# Designing a minibinder against gluconolactonase

Target, gluconolactonase: MHIRELATGLQFPEGPVAMDDGSVLLVEIARGTLTRVRHDGLVQVVADLGGGPNGAAMGPDGAVYVCNNGGFRWHTEADGCHRPVGQADDYSGGRIERVNLATGRAERLYDTADGGALCGPNDIVFDAQGGFYFTDLGKTRERDMDRGGVFYGHGDGSGAHAVARPVMTPNGIALSPDGRTLYYAETEGAQLWAFDITAPGRVRKDGWPSPHGGRMLCASPGGHYQRFDSMATDALGNLCVATLLHGGITIVAPDGSSCEHVPLPDRYTTNICFGGRDMRTAYITLSGSGRLIAIDDWPTPGLRLNFQA

Starting minibinder: MDFSRQAPPGSSREVREAFGLFKYWKWYVFTFRRRRDDGYEEALRRLDRTFDRLAALLEAEGLAEFLAEVREYFF

In silico complex, binder last:
Amino acid sequence: MHIRELATGLQFPEGPVAMDDGSVLLVEIARGTLTRVRHDGLVQVVADLGGGPNGAAMGPDGAVYVCNNGGFRWHTEADGCHRPVGQADDYSGGRIERVNLATGRAERLYDTADGGALCGPNDIVFDAQGGFYFTDLGKTRERDMDRGGVFYGHGDGSGAHAVARPVMTPNGIALSPDGRTLYYAETEGAQLWAFDITAPGRVRKDGWPSPHGGRMLCASPGGHYQRFDSMATDALGNLCVATLLHGGITIVAPDGSSCEHVPLPDRYTTNICFGGRDMRTAYITLSGSGRLIAIDDWPTPGLRLNFQA
Amino acid sequence: MDFSRQAPPGSSREVREAFGLFKYWKWYVFTFRRRRDDGYEEALRRLDRTFDRLAALLEAEGLAEFLAEVREYFF
């Protein structure tokens, strides 16, 4: 496995989106930007969004849809690791933004769902119908927290609703190859969860013992604390889940029964997406050290996302 | 409270999942202990039920020492 370093000096990069022209779009949570990393190495700010842009996906209209968490408070460790430590003092509210790539113009698409305010939108994936699932991580403060959930929004801005609310620290989100299973990662609990999709934005809800109607796919499947962040599906339906602290990508079977781990040199490995020829290039954010890397010989092709362009 | 604690090495998938569910509700109850939300009373009931399920599973699989650790640490 050969690691290529595509960019450095990024301010807590996340939400990578592989582009067919060989560039990678990403967000810099701490910088408040949507940023393009070109194939020639040039790093360009596409849009200044403020807050904390955390996740991104290409939509059916060619725009980029951004989960904006409203901002984190930051700490830099003695070793240079840059990491979030809570809600920003200047927190500006959780929101979904839609960005025109040609102009950098951004608009606020949603800041509520079902009449309730969004807290900290985190990760996002489109279905084939032009709507999207997203997570809201919530916001943790010194003495309390606001919880988020799993949501569905229409790409045209016509409305957003809760799939499951409230949920404790939902982070990564992904679809199965056939689009019939929705997965999300619960970060602090080290769990992966699944919902069976019955219609766009609608899922089957399990009763007890589920806390929110989802079925538990696995809990700490590697036998140690696996603080899961964001994820992408490969073409076989495996979940490739960025794993904090342990550092790297945990690859979990679609039924949750087994996992393998690909170690990477950053305790804040936060996200992965797929692109390149044959979908065999993994683009990975090493967020604590401010890097974007690529691995061209990924063992299984990634799942090509809806509207990936 | 350290929610990163794990079941013993070699524990079954059922044990790891039951412990995960117990920890989920314990974390909820711990987080909101000072400023109880509308769901807090139900979370207390869910915590009790997930603990009972976990305890029964641990006893059935011969993990009485781990059950004792869970009782001592989380309660």

All structures and binding outcomes here come from computational prediction, and none has been measured in an assay.

## 1. Candidate L21I

The predicted binding call for L21I is a large loss. Leu21, in the binder's first helix, lies against the target's Trp193, Pro209 and Met216, whereas isoleucine reaches only Pro209. Branching closer to the backbone probably suits this hydrophobic patch poorly.

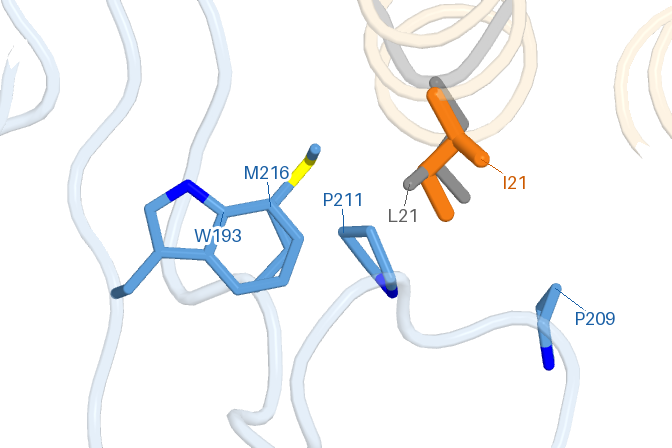
L21I near Trp193, Pro209, Pro211 and Met216, with the old side chain gray, the new one orange and target residues blue. Here and below, any dashes link polar atoms that lie close in one sampled model; the description keeps to bonds found in a majority of the models.

## 2. Candidate F30W/T50S

With F30W/T50S, the binder is expected to bind more tightly, and this becomes the working design. Neither ring at position 30 touches the target steadily. In the second helix, Ser50 only grazes the target's Trp208, where threonine rested against it. Binder Trp27 gains target Glu186, while binder Leu21 loses Trp193 and Met216. These contacts do not explain the gain, and neither change can be credited alone.

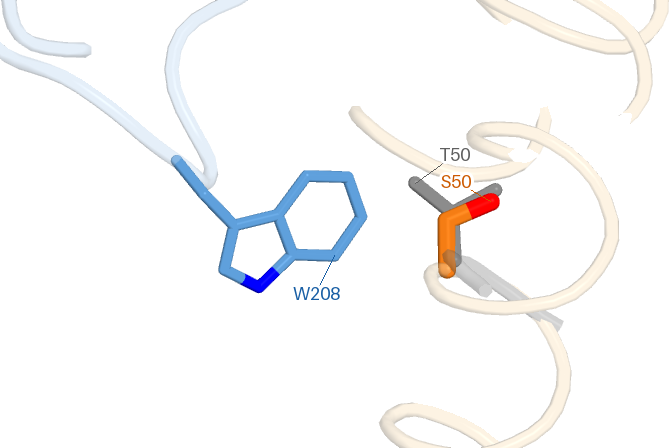
T50S beside the target's Trp208.

## 3. Candidate Q6L/F32V/S50N

Modelled affinity following Q6L/F32V/S50N turns out about the same, so the working design stays. In the binder's opening loop, Leu6 still touches the target's Ser220 but cannot hydrogen-bond to it as glutamine does. Val32 gives up phenylalanine's packing against target Met145 and Arg147, and Asn50 only brushes Trp208 and Pro209. New contacts from binder Phe3 may offset the losses.

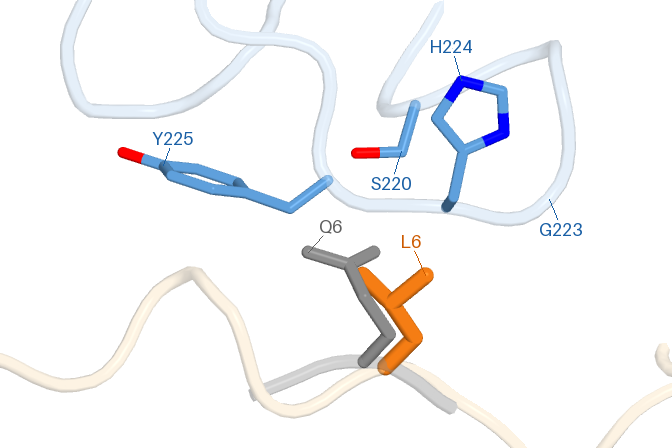
Q6L among the target's Ser220, Gly223, His224 and Tyr225.

## 4. Candidate R16V

The computed call for R16V is a loss. Arg16, in the first helix, skims the target's Ala219, Ser220 and Pro221, and the shorter valine skims only Ala219. Binder Gln6 and Trp27 also lose contacts. Arginine's reach, or its greater liking for a helix, may matter despite its light touch.

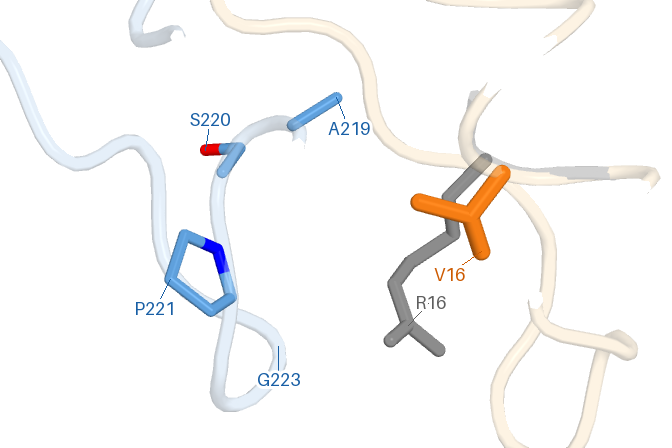
R16V near the target's Ala219, Ser220 and Pro221.

## 5. Candidate S4E

With S4E, the binder is expected to bind less tightly. Serine and glutamate both lie against the target's Tyr225 from the opening loop, so the new charge finds no salt bridge. Farther off, binder Arg35 approaches target Arg141, a possible repulsion, but the cause of the loss is unclear.

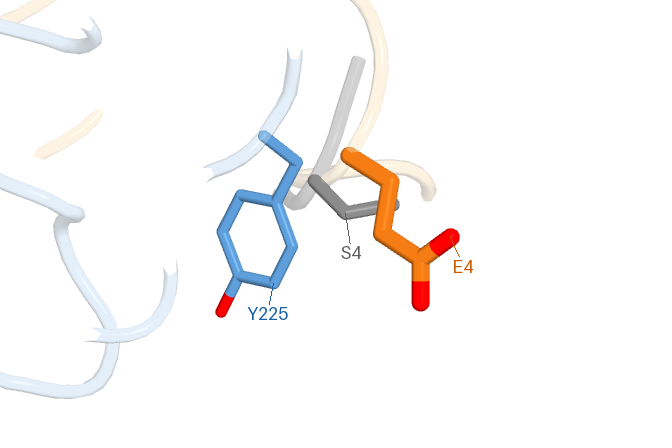
S4E beside the target's Tyr225.

## 6. Candidate L21F

Predicted affinity following L21F turns out lower. Leu21 now touches only the target's Pro209, and phenylalanine adds Trp193, Pro211 and Met216. However, binder Arg46 loses its hydrogen bond to the backbone of target Ser210. The bulkier ring may disturb how the binder sits, despite covering more surface.

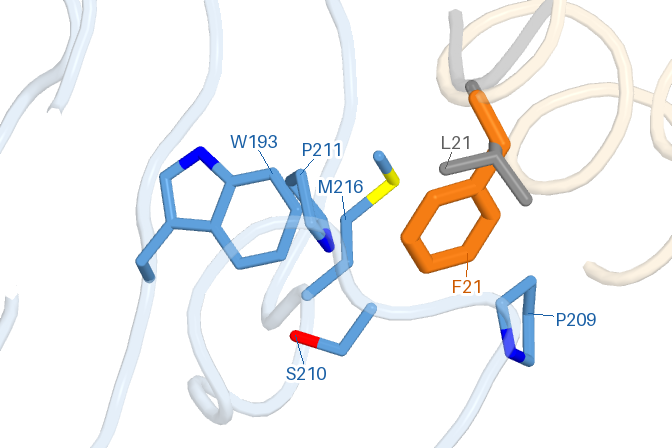
L21F among the target's Trp193, Pro209, Pro211 and Met216.

## 7. Candidate R53E

The predicted call for R53E is a gain, and it joins the working design. Arg53, in the second helix, hardly reaches the target's Pro209. Glutamate instead packs against Trp208 and hydrogen-bonds to it, plausibly through the indole NH, which needs an acceptor that arginine's side chain cannot offer. Binder Leu21 and Ser50 also settle against Trp208.

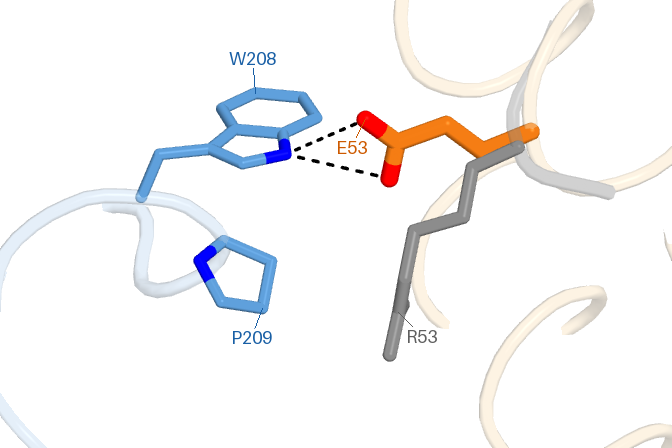
R53E beside the target's Trp208 and Pro209.

## 8. Candidate E17L/L21I/R46Q

With E17L/L21I/R46Q, weaker binding is expected. In the first helix, Leu17 keeps glutamate's contact with the target's Met216 and adds Cys218, while Ile21 trades Trp208 for Met216. Gln46 lies against Trp208 as arginine does. Binder Arg16 loses a hydrogen bond to the backbone of target Ser220. L21I is the likeliest cause, given its result alone, but this candidate does not separate the changes.

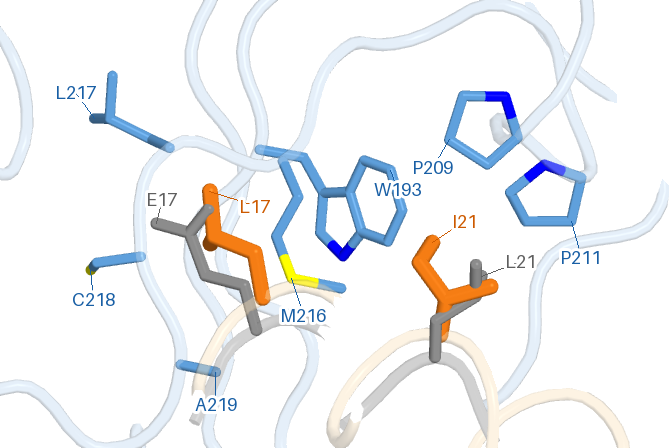
L21I and E17L near the target's Trp193, Pro209, Met216 and Cys218.

## 9. Candidate L21F

Computed affinity following L21F, now alongside Glu53, turns out lower again. Phenylalanine covers the target's Trp193, Pro209, Pro211 and Met216 but gives up leucine's contact with Trp208, and binder Arg16 loses its bond to target Ser220. Position 21 seems to need leucine's shape, beyond simply being hydrophobic.

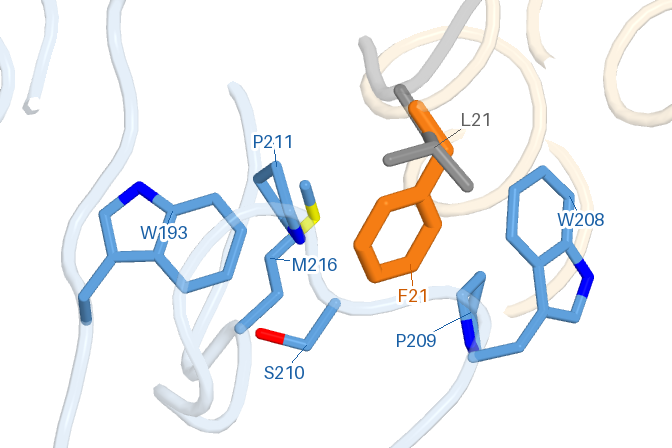
L21F with the target's Trp193, Trp208, Pro209, Pro211 and Met216.

## 10. Candidate Y24F

The predicted call for Y24F is a large loss. Tyr24, in the first helix, rests against the target's Met168 and Pro211. With phenylalanine, the binder cannot be placed reliably, so its contacts are unknown. Only the hydroxyl is removed, which suggests a polar role that tyrosine's contacts in this pose do not reveal.

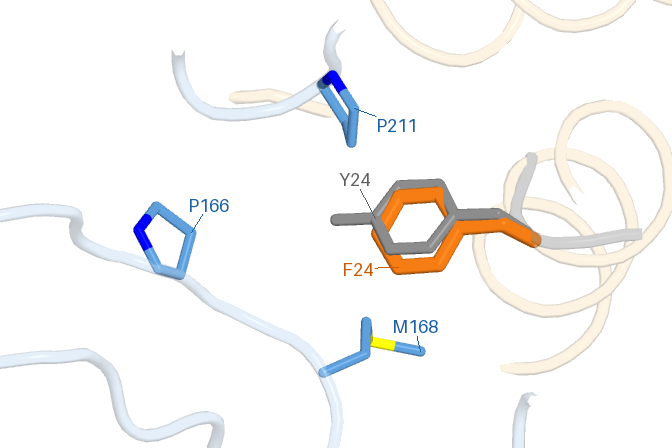
Y24F laid onto the earlier design's pose, near the target's Pro166, Met168 and Pro211.

## 11. Candidate S4L/W27I/R46L

With S4L/W27I/R46L, the binder is expected to bind far less tightly. Leu4 and Leu46 keep their predecessors' contacts with the target's Tyr225 and Trp208, respectively. Trp27, in the first helix, spans target Met168, Thr169, Glu186 and Glu188, while isoleucine retains only Met168. Losing that broad ring is a plausible cause, although W27I is not tested alone.

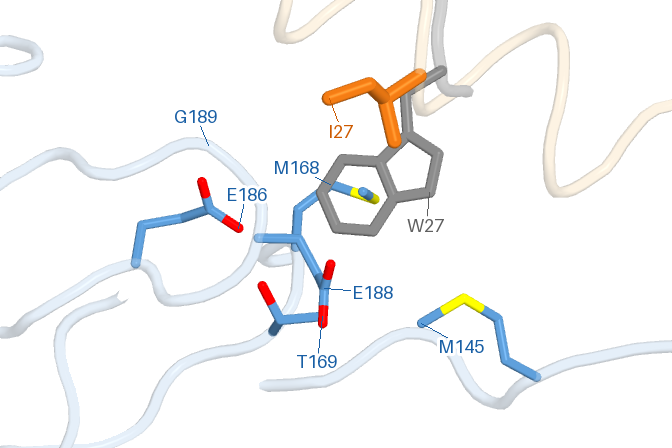
W27I near the target's Met168, Thr169, Glu186 and Glu188.

## 12. Candidate E17F

Modelled affinity following E17F turns out lower. Phenylalanine extends glutamate's contact with Met216 along the target strand to Leu217 and Cys218. Meanwhile, binder Arg16 loses its bond to target Ser220, and binder Leu21 leaves Trp208. The ring may be too bulky for its neighbors to stay seated.

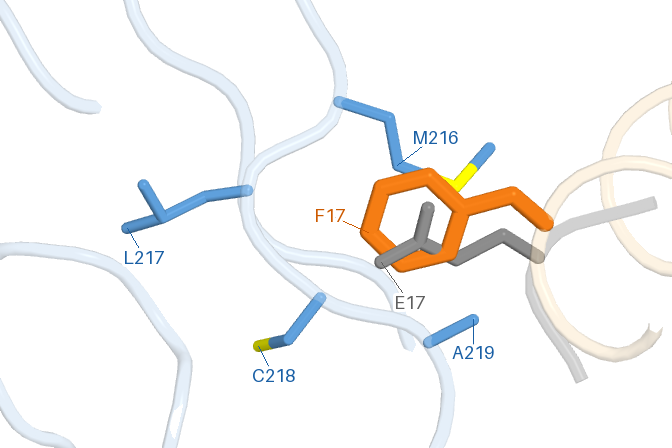
E17F along the target's Met216, Leu217, Cys218 and Ala219.

## 13. Candidate Y24H

The computed call for Y24H is essentially no change, and Tyr24 stays. Histidine keeps the contact with the target's Pro211 but loses Met168. Like tyrosine, and unlike phenylalanine, it has a side chain able to form hydrogen bonds, which supports the idea that this position needs a polar ring.

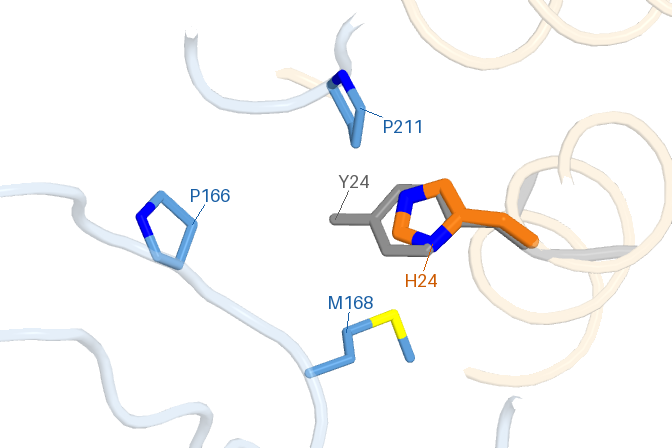
Y24H near the target's Pro166, Met168 and Pro211.

## 14. Candidate E17L/T31D/R46Q

With E17L/T31D/R46Q, tighter binding is expected, and all three changes are kept. Leu17 adds the target's Cys218 to its Met216 contact, and Gln46 stays against Trp208. In the first helix, Thr31 touches target Met145, whereas Asp31 forms a salt bridge with Arg147. The pose shifts, and binder Arg13 and Arg16 gain hydrogen bonds to the target backbone at Gly256 and Ala219, respectively.

Candidate 8 shares E17L and R46Q, so the difference lies in keeping Leu21, adding Asp31, or both. The charge pairing is a plausible contributor.

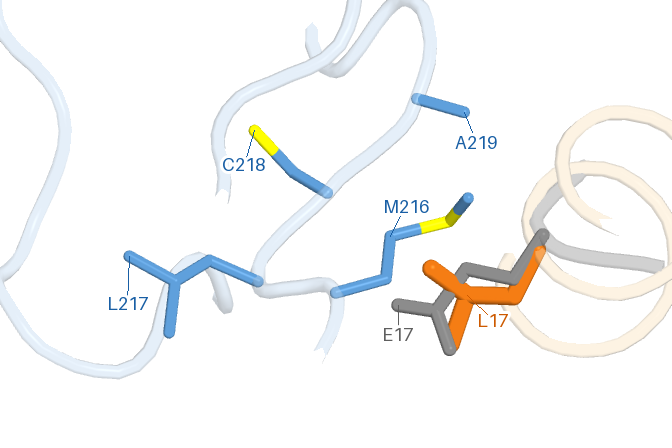
E17L along the target's Met216, Leu217, Cys218 and Ala219.

## The best design

Candidate 14 is the best overall, carrying E17L/F30W/T31D/R46Q/T50S/R53E. Its interface is modelled with confidence, and it is predicted to bind far better than the starting design.

Final sequence: MDFSRQAPPGSSREVRLAFGLFKYWKWYVWDFRRRRDDGYEEALRQLDRSFDELAALLEAEGLAEFLAEVREYFF

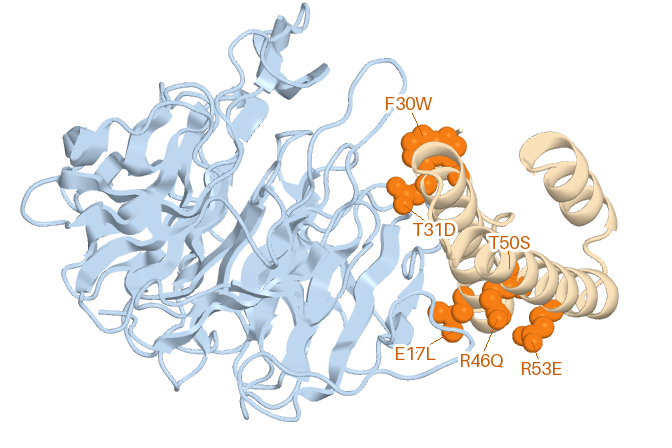
The final complex, with the target pale blue, the binder pale orange and side chains that differ from the start as orange spheres.

## What this target wants

The predictions favor a first helix with leucine at position 21, facing the target's Trp193, Pro209 and Met216, and a polar ring at 24. In the final model, binder Tyr24 hydrogen-bonds to target Tyr184, His212 and the Met168 backbone. Binder Trp25, Trp27 and Tyr28 add aromatic packing around the target's Pro166 and Pro211 loops.

Polar contacts flank this core. Binder Arg13 and Arg16 bond to the target backbone, and Glu53 supplies an acceptor for target Trp208. Binder Asp31 and Asp37 pair with target Arg147, although Asp31, like Leu17, is supported only in combination.

The predictions disfavor isoleucine or phenylalanine at binder position 21, phenylalanine at 17 or 24, valine at 16, glutamate at 4 and, less certainly, isoleucine at 27. Extra hydrophobic contact alone is a poor guide: phenylalanine at 17 or 21 touches more of the target yet lowers predicted affinity.